Shaping a nanobody to a Selenomonas helix-turn-helix protein

How does a binder grip a surface made largely of short side chains and exposed backbone? That is the problem at this site on a DNA-binding helix-turn-helix protein from Selenomonas, where a helix rich in valine and alanine runs into a turn, with charged residues around the rim.

Target: MLNIERGEGEVRETKKKTNLLVARVASGKTQRQVAQEAQINERVYQNYEYDENEPRIRTAIRIADALGVKDVRSLWGGNPVRA

Starting nanobody: DVQLVESGGGLVQAGGSLRLSCAASGFTFSSYIMYWGRQAPGKGREWVSGIAPDGSIAAYASSVKGRFTISRDNAKNTLYLQMNNLKPEDTALYYCVKLKSPEYYYVSLDDEFFYWGQGTQVTVSS

The predicted pose of the binder on its target:
């Protein structure tokens, strides 16, 4: 689905919204802040947010704690994305 | 125009409960992440909780996690905050907060990216 916002001079496509990205924005924290609190590299965190990689369980728990999310299943649970 | 009207505040004893409501209008409520913020006397504004547009994901400040529950009813354009086991340090003016754009890649904690309501006062006595 192409979602276009118009402003002076540019058209921009909306990036995919993962549960992790939505949770981070809902937490009011930047990617850098979450990565620092979860004790991981910011680029590694970004890859998780764009669904390009998946964290190991202990890292996932640290991310959920940094975000203040009650249940990790809200971030990586439910129906898994099929390959 | 965007309107955010908070209600449900009041005076309550420590250990008590309150439920805040925010009536929203002037935008497509179900498309936006919504938040509760608060400001205690003599302190800066603090983020309390946020919730995904469809209500599927909620996040909480560590100081309120386990005691507060954010929820929304998209059919009624209403945001809620259930506050249980209230403490004197929860005393604050509580605000309903909306991102200005559903495009959240450029989120900042700055007022320039958010609409804030007028607030509802919560006072917790010891």
């Amino acid at each position: 689905m192409l979602n276009i916002e118009r402003g002076e001079g540019e058209v921009r496509e909306t990036k995919k919204k993962t549960n992790l990205l939505v949770a981070r924005v809902a937490s009011g924290k930047t990617q850098r802040q979450v990565a620092q609190e979860a004790q991981i590299n910011e680029r590694v965190y970004q890859n998780y947010e764009y669904d390009e990689n998946e964290p190991r369980i202990r890292t996932a728990i640290r991310i959920a704690d940094a975000l203040g999310v009650k249940d990790v299943r809200s971030l990586w649970g439910g129906n898994p994305v099929r390959a | 125009d965007v309107q955010l009207v908070e209600s449900g505040g009041g005076l309550v004893q420590a250990g008590g409960s309150l439920r805040l409501s925010c009536a929203a209008s002037g935008f497509t409520f179900s498309s936006y992440i919504m938040y509760w913020g608060r400001q205690a006397p003599g302190k800066g504004r603090e983020w309390v909780s946020g919730i995904a547009p469809d209500g599927s994901i909620a996040a909480y400040a560590s100081s309120v996690k386990g005691r507060f529950t954010i929820s929304r009813d998209n059919a009624k354009n209403t945001l809620y905050l259930q506050m249980n086991n209230l403490k004197p340090e929860d005393t604050a003016l509580y605000y309903c907060v909306k991102l200005k754009s559903p495009e959240y890649y450029y989120v900042s904690l700055d007022d320039e990216f958010f609409y804030w309501g007028q607030g509802t006062q919560v006072t917790v006595s010891s």

Numbering is sequential along each chain and follows no antibody scheme. All structures and binding outcomes here are predictions, with no measurements behind them.

At the start, the binder's Ile33 and Tyr35 cover target Val25 and Ala26, while its Ile57 and Ala59 lie along the same helix. Framework residues Tyr60 and Lys65 meet the target loop from Gly68 to Lys70, and CDR3 reaches target Arg12, Lys17 and Leu21. Each candidate is a mutation of the best design so far, the parent, and is judged against it.

1. Given Gly50Leu, the model expects greatly diminished binding. In the parent this CDR2 glycine just grazes target Ala26, and with leucine the binder cannot be placed reliably. Probably there is no room for a side chain so near the helix. Glycine stays.

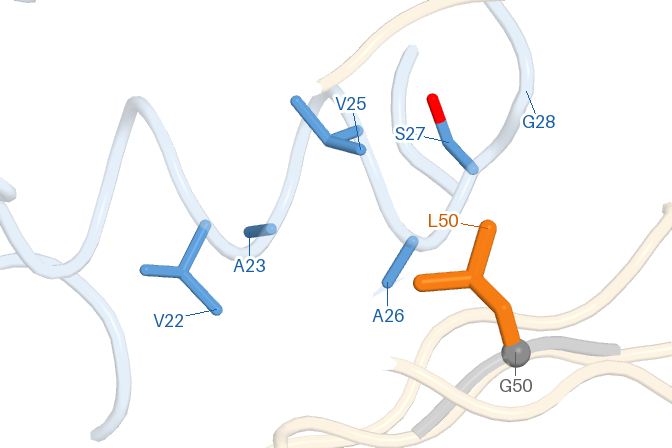
Gly50Leu laid onto the parent's pose near target Val25, Ala26 and Ser27, with the old residue gray, the new one orange and target residues blue. Only one of the repeated predictions is pictured each time, with dashes for its possible hydrogen bonds; the text counts only contacts that most of the models share.

2. Under Pro53Glu, predicted affinity moves upward. The CDR2 proline only brushes target Val22, whereas glutamate forms a salt bridge with target Lys17, and binder Tyr105 also settles against that lysine. Pairing a charge at the rim of the hydrophobic patch plausibly accounts for the gain. This candidate becomes the parent.

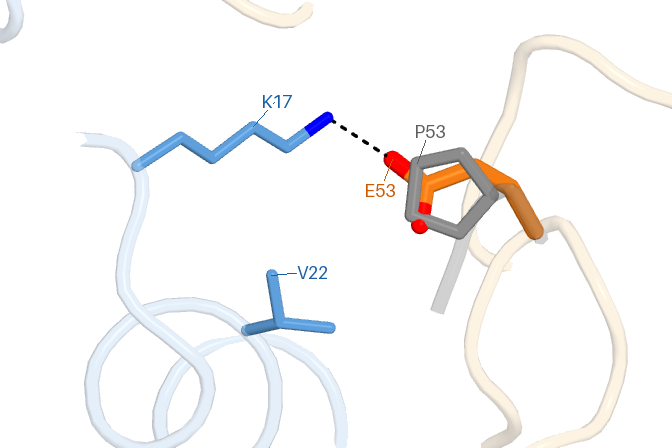
Pro53Glu with target Lys17 and Val22.

3. With Glu112Asp, affinity is expected to increase. This CDR3 side chain keeps its charge and loses a methylene group. Neither version holds a lasting contact with the target, so the contacts do not explain the result. Asp112 is carried forward alongside Glu53.

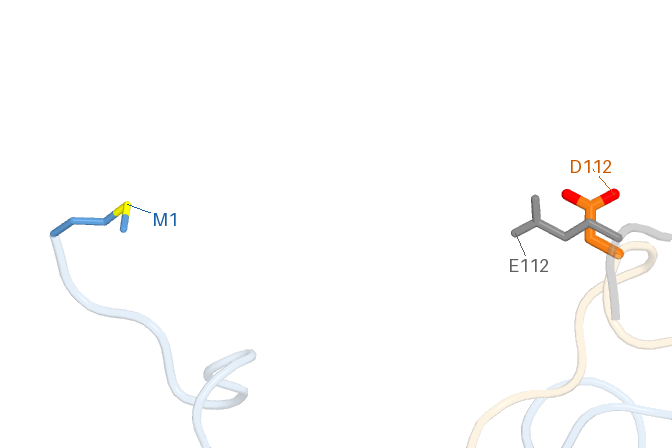
Glu112Asp with target Met1.

4. Given Gly50Ser, modelled binding is much weaker. In the current parent, Gly50 shares a backbone-to-backbone hydrogen bond with target Ala26, but the serine candidate finds no convincing pose. The two backbones seem to approach too closely for even a small side chain, and the parent stands.

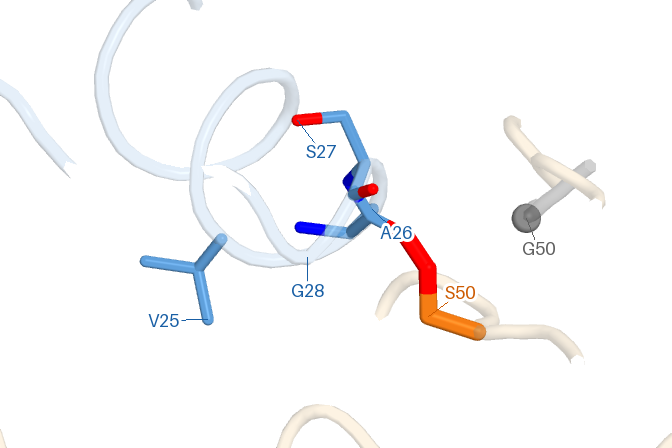
Gly50Ser with target Val25, Ala26, Ser27 and Gly28.

5. Under Ala58Tyr, computed affinity falls steeply. Either residue at this CDR2 position only skims target Gly68 and Val69, but other contacts rearrange. Framework Trp47 gains packing with target Ala26 and Ser27 and a hydrogen bond to the Ala26 backbone. Meanwhile binder Gly50 loses its hydrogen bond to that alanine, binder Ala59 comes off it, and binder Tyr60 leaves target Lys70. The ring may disturb the seating of its own strand, and it is not kept.

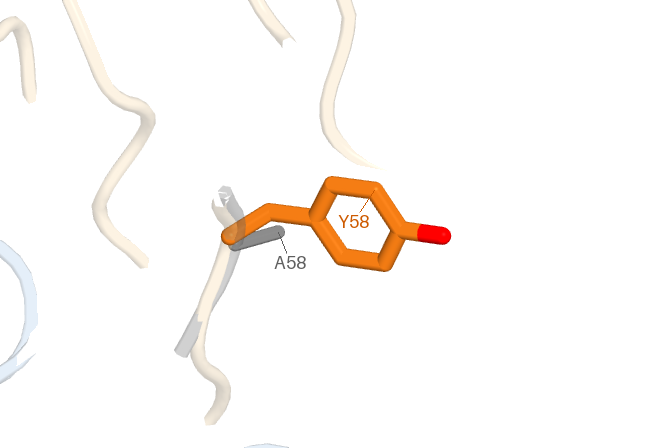
Ala58Tyr, with no target residue near enough to draw.

6. With Ile33Leu, affinity is predicted to decrease. Both residues rest on target Val25 and Ala26 from CDR1, so the contacts alone do not separate them. Moving the branch point outward may make the fit less snug. Isoleucine remains.

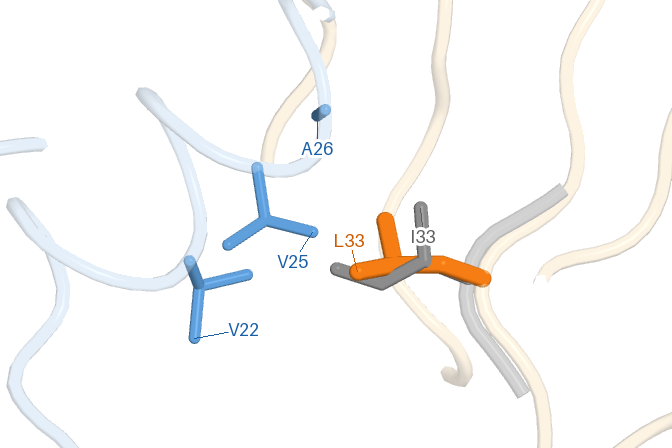
Ile33Leu with target Val22, Val25 and Ala26.

7. Given Val107Ile, the model expects diminished binding. The CDR3 valine lightly touches target Arg24, while isoleucine keeps no regular contact. The extra carbon buys no packing, though so faint a lost contact is a thin explanation. The parent is retained.

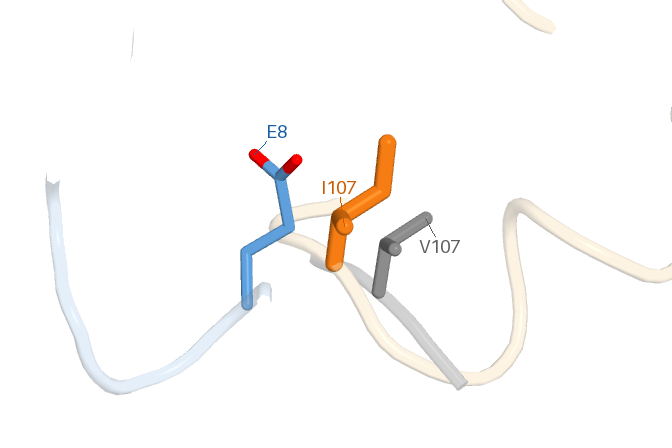
Val107Ile with target Glu8.

8. Under Leu99Phe, predicted affinity moves downward. Phenylalanine turns a glancing CDR3 contact with target Val25 into real packing, but binder Tyr105 loses its hold on target Leu21. The local gain may come at the expense of the rest of the loop, and leucine stays.

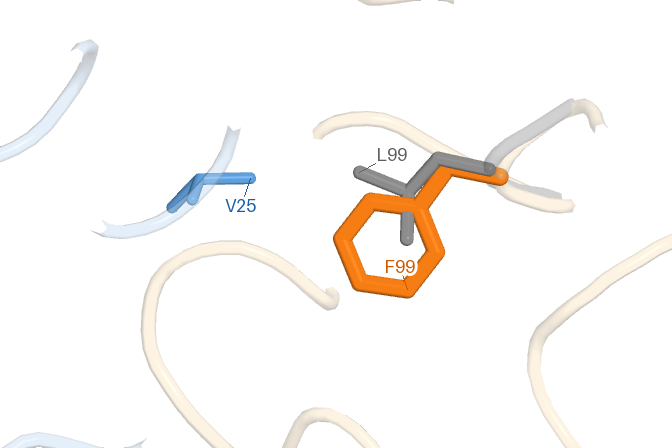
Leu99Phe with target Val25, the parent laid onto the candidate's pose.

9. With Tyr105Gly, affinity is expected to stay about where it is. The CDR3 tyrosine lies against target Lys17, Leu21 and Val25, and its backbone hydrogen-bonds to target Arg24. Glycine keeps only a light touch on Val25, which suggests that these contacts bring little net benefit. The parent is unchanged.

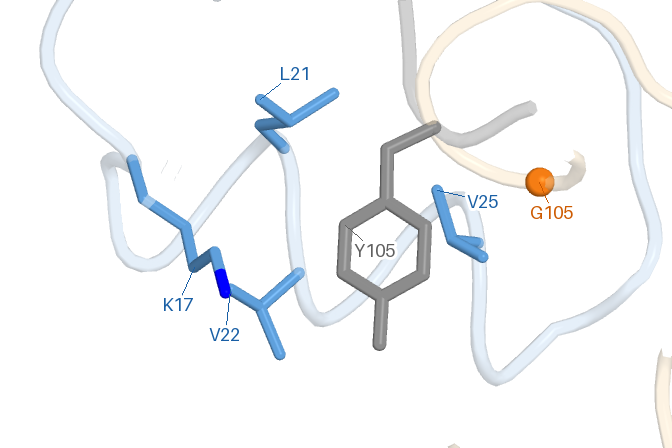
Tyr105Gly with target Lys17, Leu21, Val22 and Val25.

10. Given Ile33Val, modelled binding is sharply reduced. Valine still sits on target Val25 and Ala26, but binder Lys65 loses its hydrogen bond to the backbone of target Val69. Together with the leucine result, this suggests that both the length and the branching of isoleucine help seat the binder. Ile33 is kept.

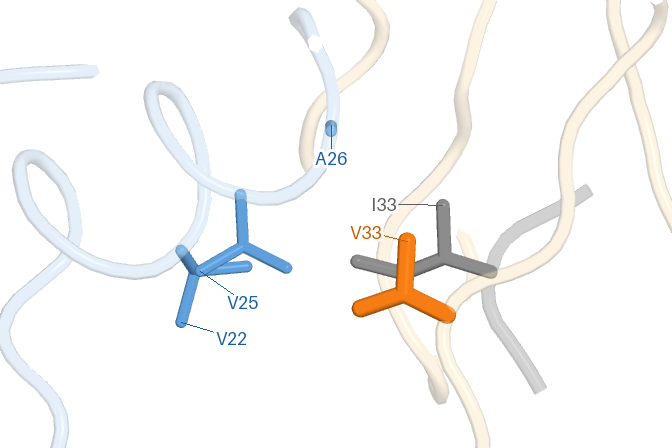
Ile33Val with target Val22, Val25 and Ala26.

11. Under Ala52Leu, computed affinity drops a long way. The CDR2 alanine just reaches target Val22, and leucine leaves the binder without a trustworthy pose. A light contact need not mean an empty pocket, and here the larger group probably crowds the helix. The mutation is discarded.

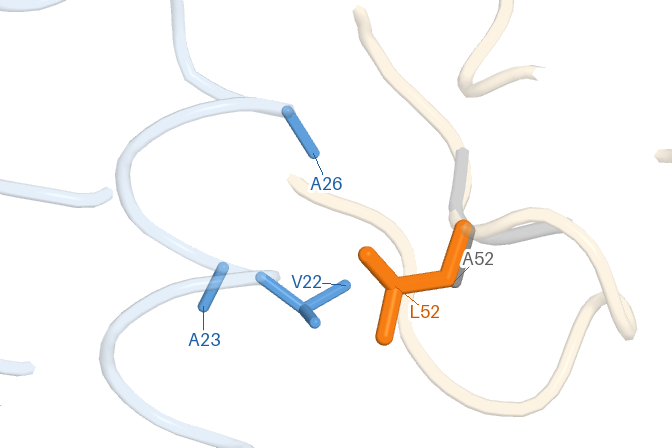
Ala52Leu laid onto the parent's pose, with target Val22, Ala23 and Ala26.

12. With Glu53Lys, affinity is predicted to decrease greatly. The salt bridge to target Lys17 disappears, the new lysine finds no stable partner, the binder shifts, and its Leu109 leaves target Gly28. Repulsion between the lysines is a likely cause, in keeping with the advantage of glutamate over neutral proline. Glu53 stays.

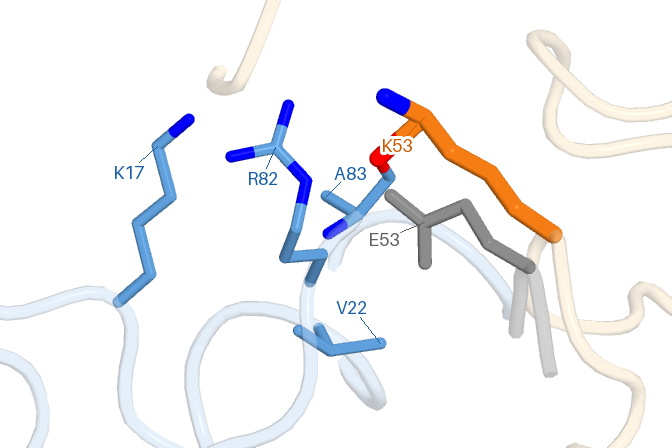
Glu53Lys with target Lys17, Val22, Arg82 and Ala83.

13. Given Gly50Ile, the model expects far poorer binding. The parent's arrangement, with its backbone hydrogen bond to target Ala26, gives way to no dependable pose. Leucine, serine and isoleucine differ in size and polarity yet fare alike, which points to a need for glycine itself. The parent stands.

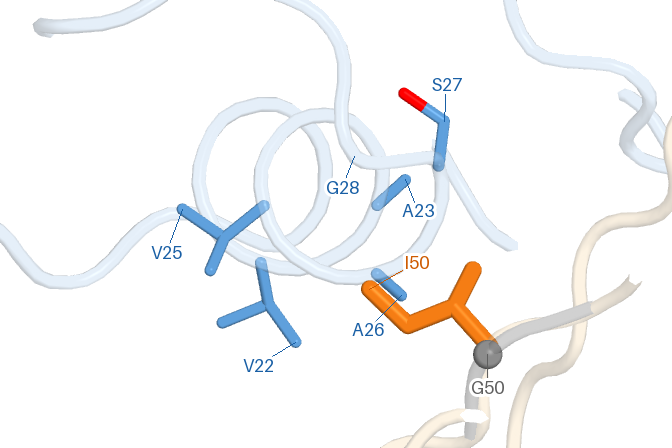
Gly50Ile laid onto the parent's pose, with target Val22, Ala23 and Val25 through Gly28.

14. Under Tyr35Glu, predicted affinity falls heavily. This CDR1 tyrosine does two jobs, covering target Val25 and Ala26 and hydrogen-bonding to the Val25 backbone. With glutamate the model cannot settle on a complex, perhaps because a carboxylate is costly to bury and cannot donate a hydrogen bond to a carbonyl. Tyrosine remains.

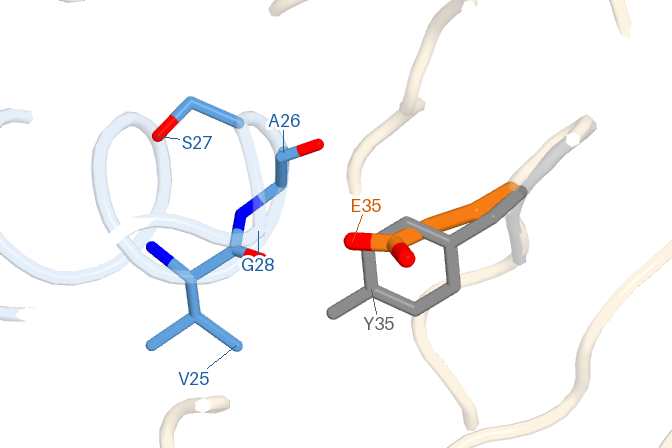
Tyr35Glu with target Val25, Ala26, Ser27 and Gly28.

15. With Tyr105Trp, expected affinity stays roughly put. Tryptophan keeps the contact with target Leu21 and adds target Lys15, giving up those with Lys17, Arg24 and Val25. Since glycine and tryptophan both about match tyrosine, the position looks permissive. The parent keeps Tyr105.

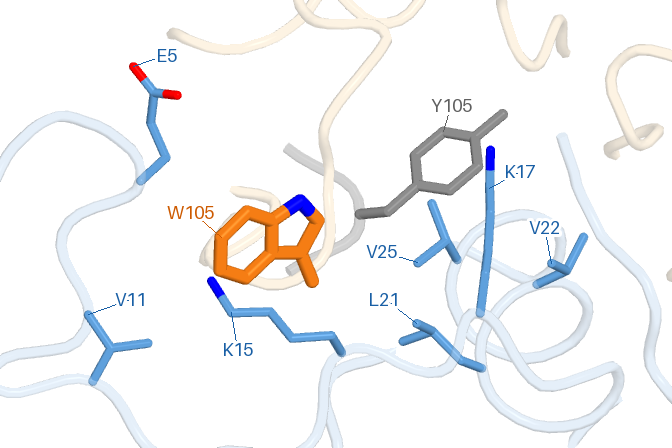
Tyr105Trp with target residues including Lys15, Lys17, Leu21 and Val25.

16. Given Ser101Thr, the model expects improved binding. Neither CDR3 residue steadily touches the target, but the backbone of neighbouring Pro102 regains a hydrogen bond to target Lys17 seen in the starting design, while binder Tyr105 comes off that lysine. The branched threonine may favor a loop shape that presents this backbone better. This candidate becomes the parent.

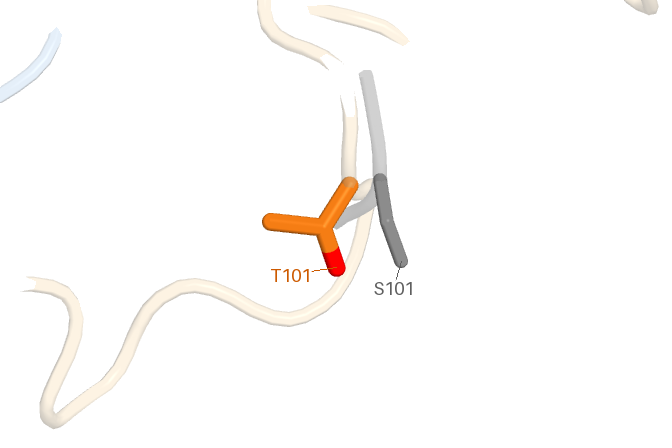
Ser101Thr, with no target residue near enough to draw.

17. Under Tyr35Val, computed affinity moves far downward. Valine merely grazes target Ala26, losing the ring's packing and the hydrogen bond to target Val25. The binder shifts, its Ile33 picks up target Val22, and its Lys65 loses the bond to target Val69. Hydrophobicity alone apparently cannot replace the reach and hydroxyl of tyrosine, which stays.

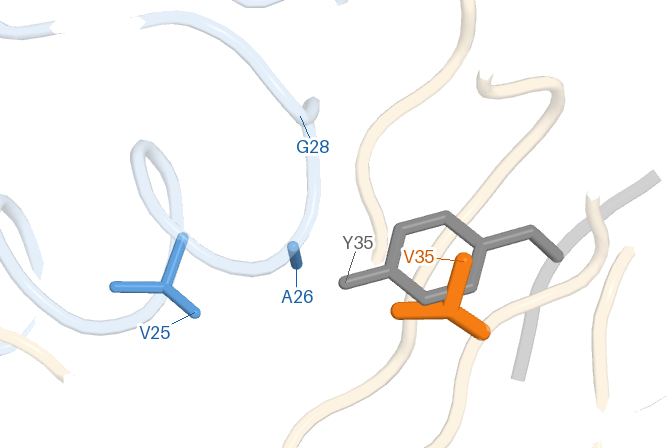
Tyr35Val with target Val25, Ala26 and Gly28.

18. With Glu103Ile, affinity is predicted to decrease sharply. Although this CDR3 glutamate pairs with target Arg12 in the starting design, it has no persistent partner in the parent, and isoleucine finds none. Binder Val107 gains packing on target Val25, but binder Pro102 loses its hydrogen bond to target Lys17, and binder Tyr104 leaves target Val22 and Val25. The harm seems to pass through the loop's shape, and the mutation is dropped.

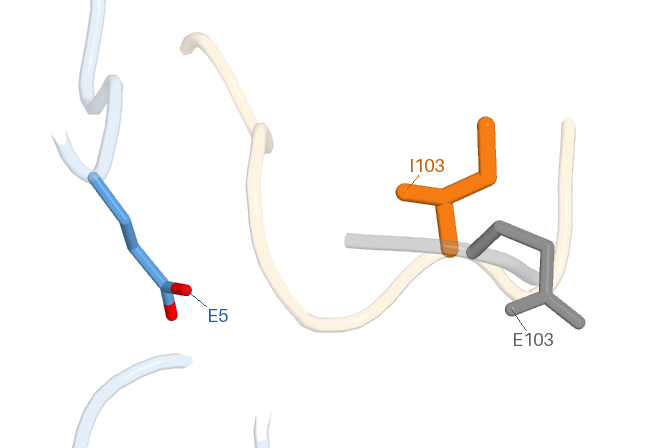
Glu103Ile with target Glu5.

The best design is Pro53Glu+Ser101Thr+Glu112Asp. It is predicted to bind far better than the starting nanobody, and its interface is modelled with confidence.

Final nanobody: DVQLVESGGGLVQAGGSLRLSCAASGFTFSSYIMYWGRQAPGKGREWVSGIAEDGSIAAYASSVKGRFTISRDNAKNTLYLQMNNLKPEDTALYYCVKLKTPEYYYVSLDDDFFYWGQGTQVTVSS

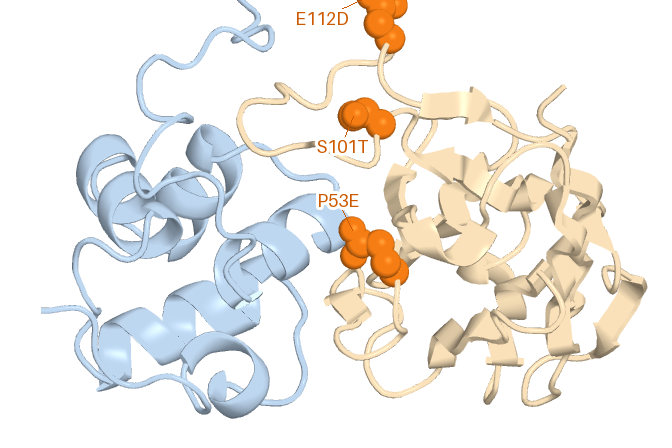
The final complex, with the target pale blue, the binder pale orange and the side chains of Pro53Glu+Ser101Thr+Glu112Asp as orange spheres.

The predictions favor a binder that fits closely around target Val25 and Ala26 and hydrogen-bonds to their backbone. On the binder, that means isoleucine at 33 for shape, tyrosine at 35 for its ring and hydroxyl, glycine at 50 for close approach, and a small residue such as alanine at 52. Binder Ile57 and Ala59 extend the packing along the helix, Trp47 and Leu109 cover target Gly28, and framework Tyr60 and Lys65 bond to the backbone of target Gly68 and Val69.

At the rim, the predictions favor meeting target Lys17 with a glutamate at binder position 53 and the backbone of binder Pro102, while binder Tyr104 lies across that lysine and the helix's hydrophobic face. Thr101, Glu103 and Asp112 are preferred in CDR3 despite lacking steady target contacts, and position 105 tolerates very different sizes. The things to avoid are added bulk at binder positions 50, 52, 58, 99 and 107, a positive charge at 53, and even conservative replacements of Ile33.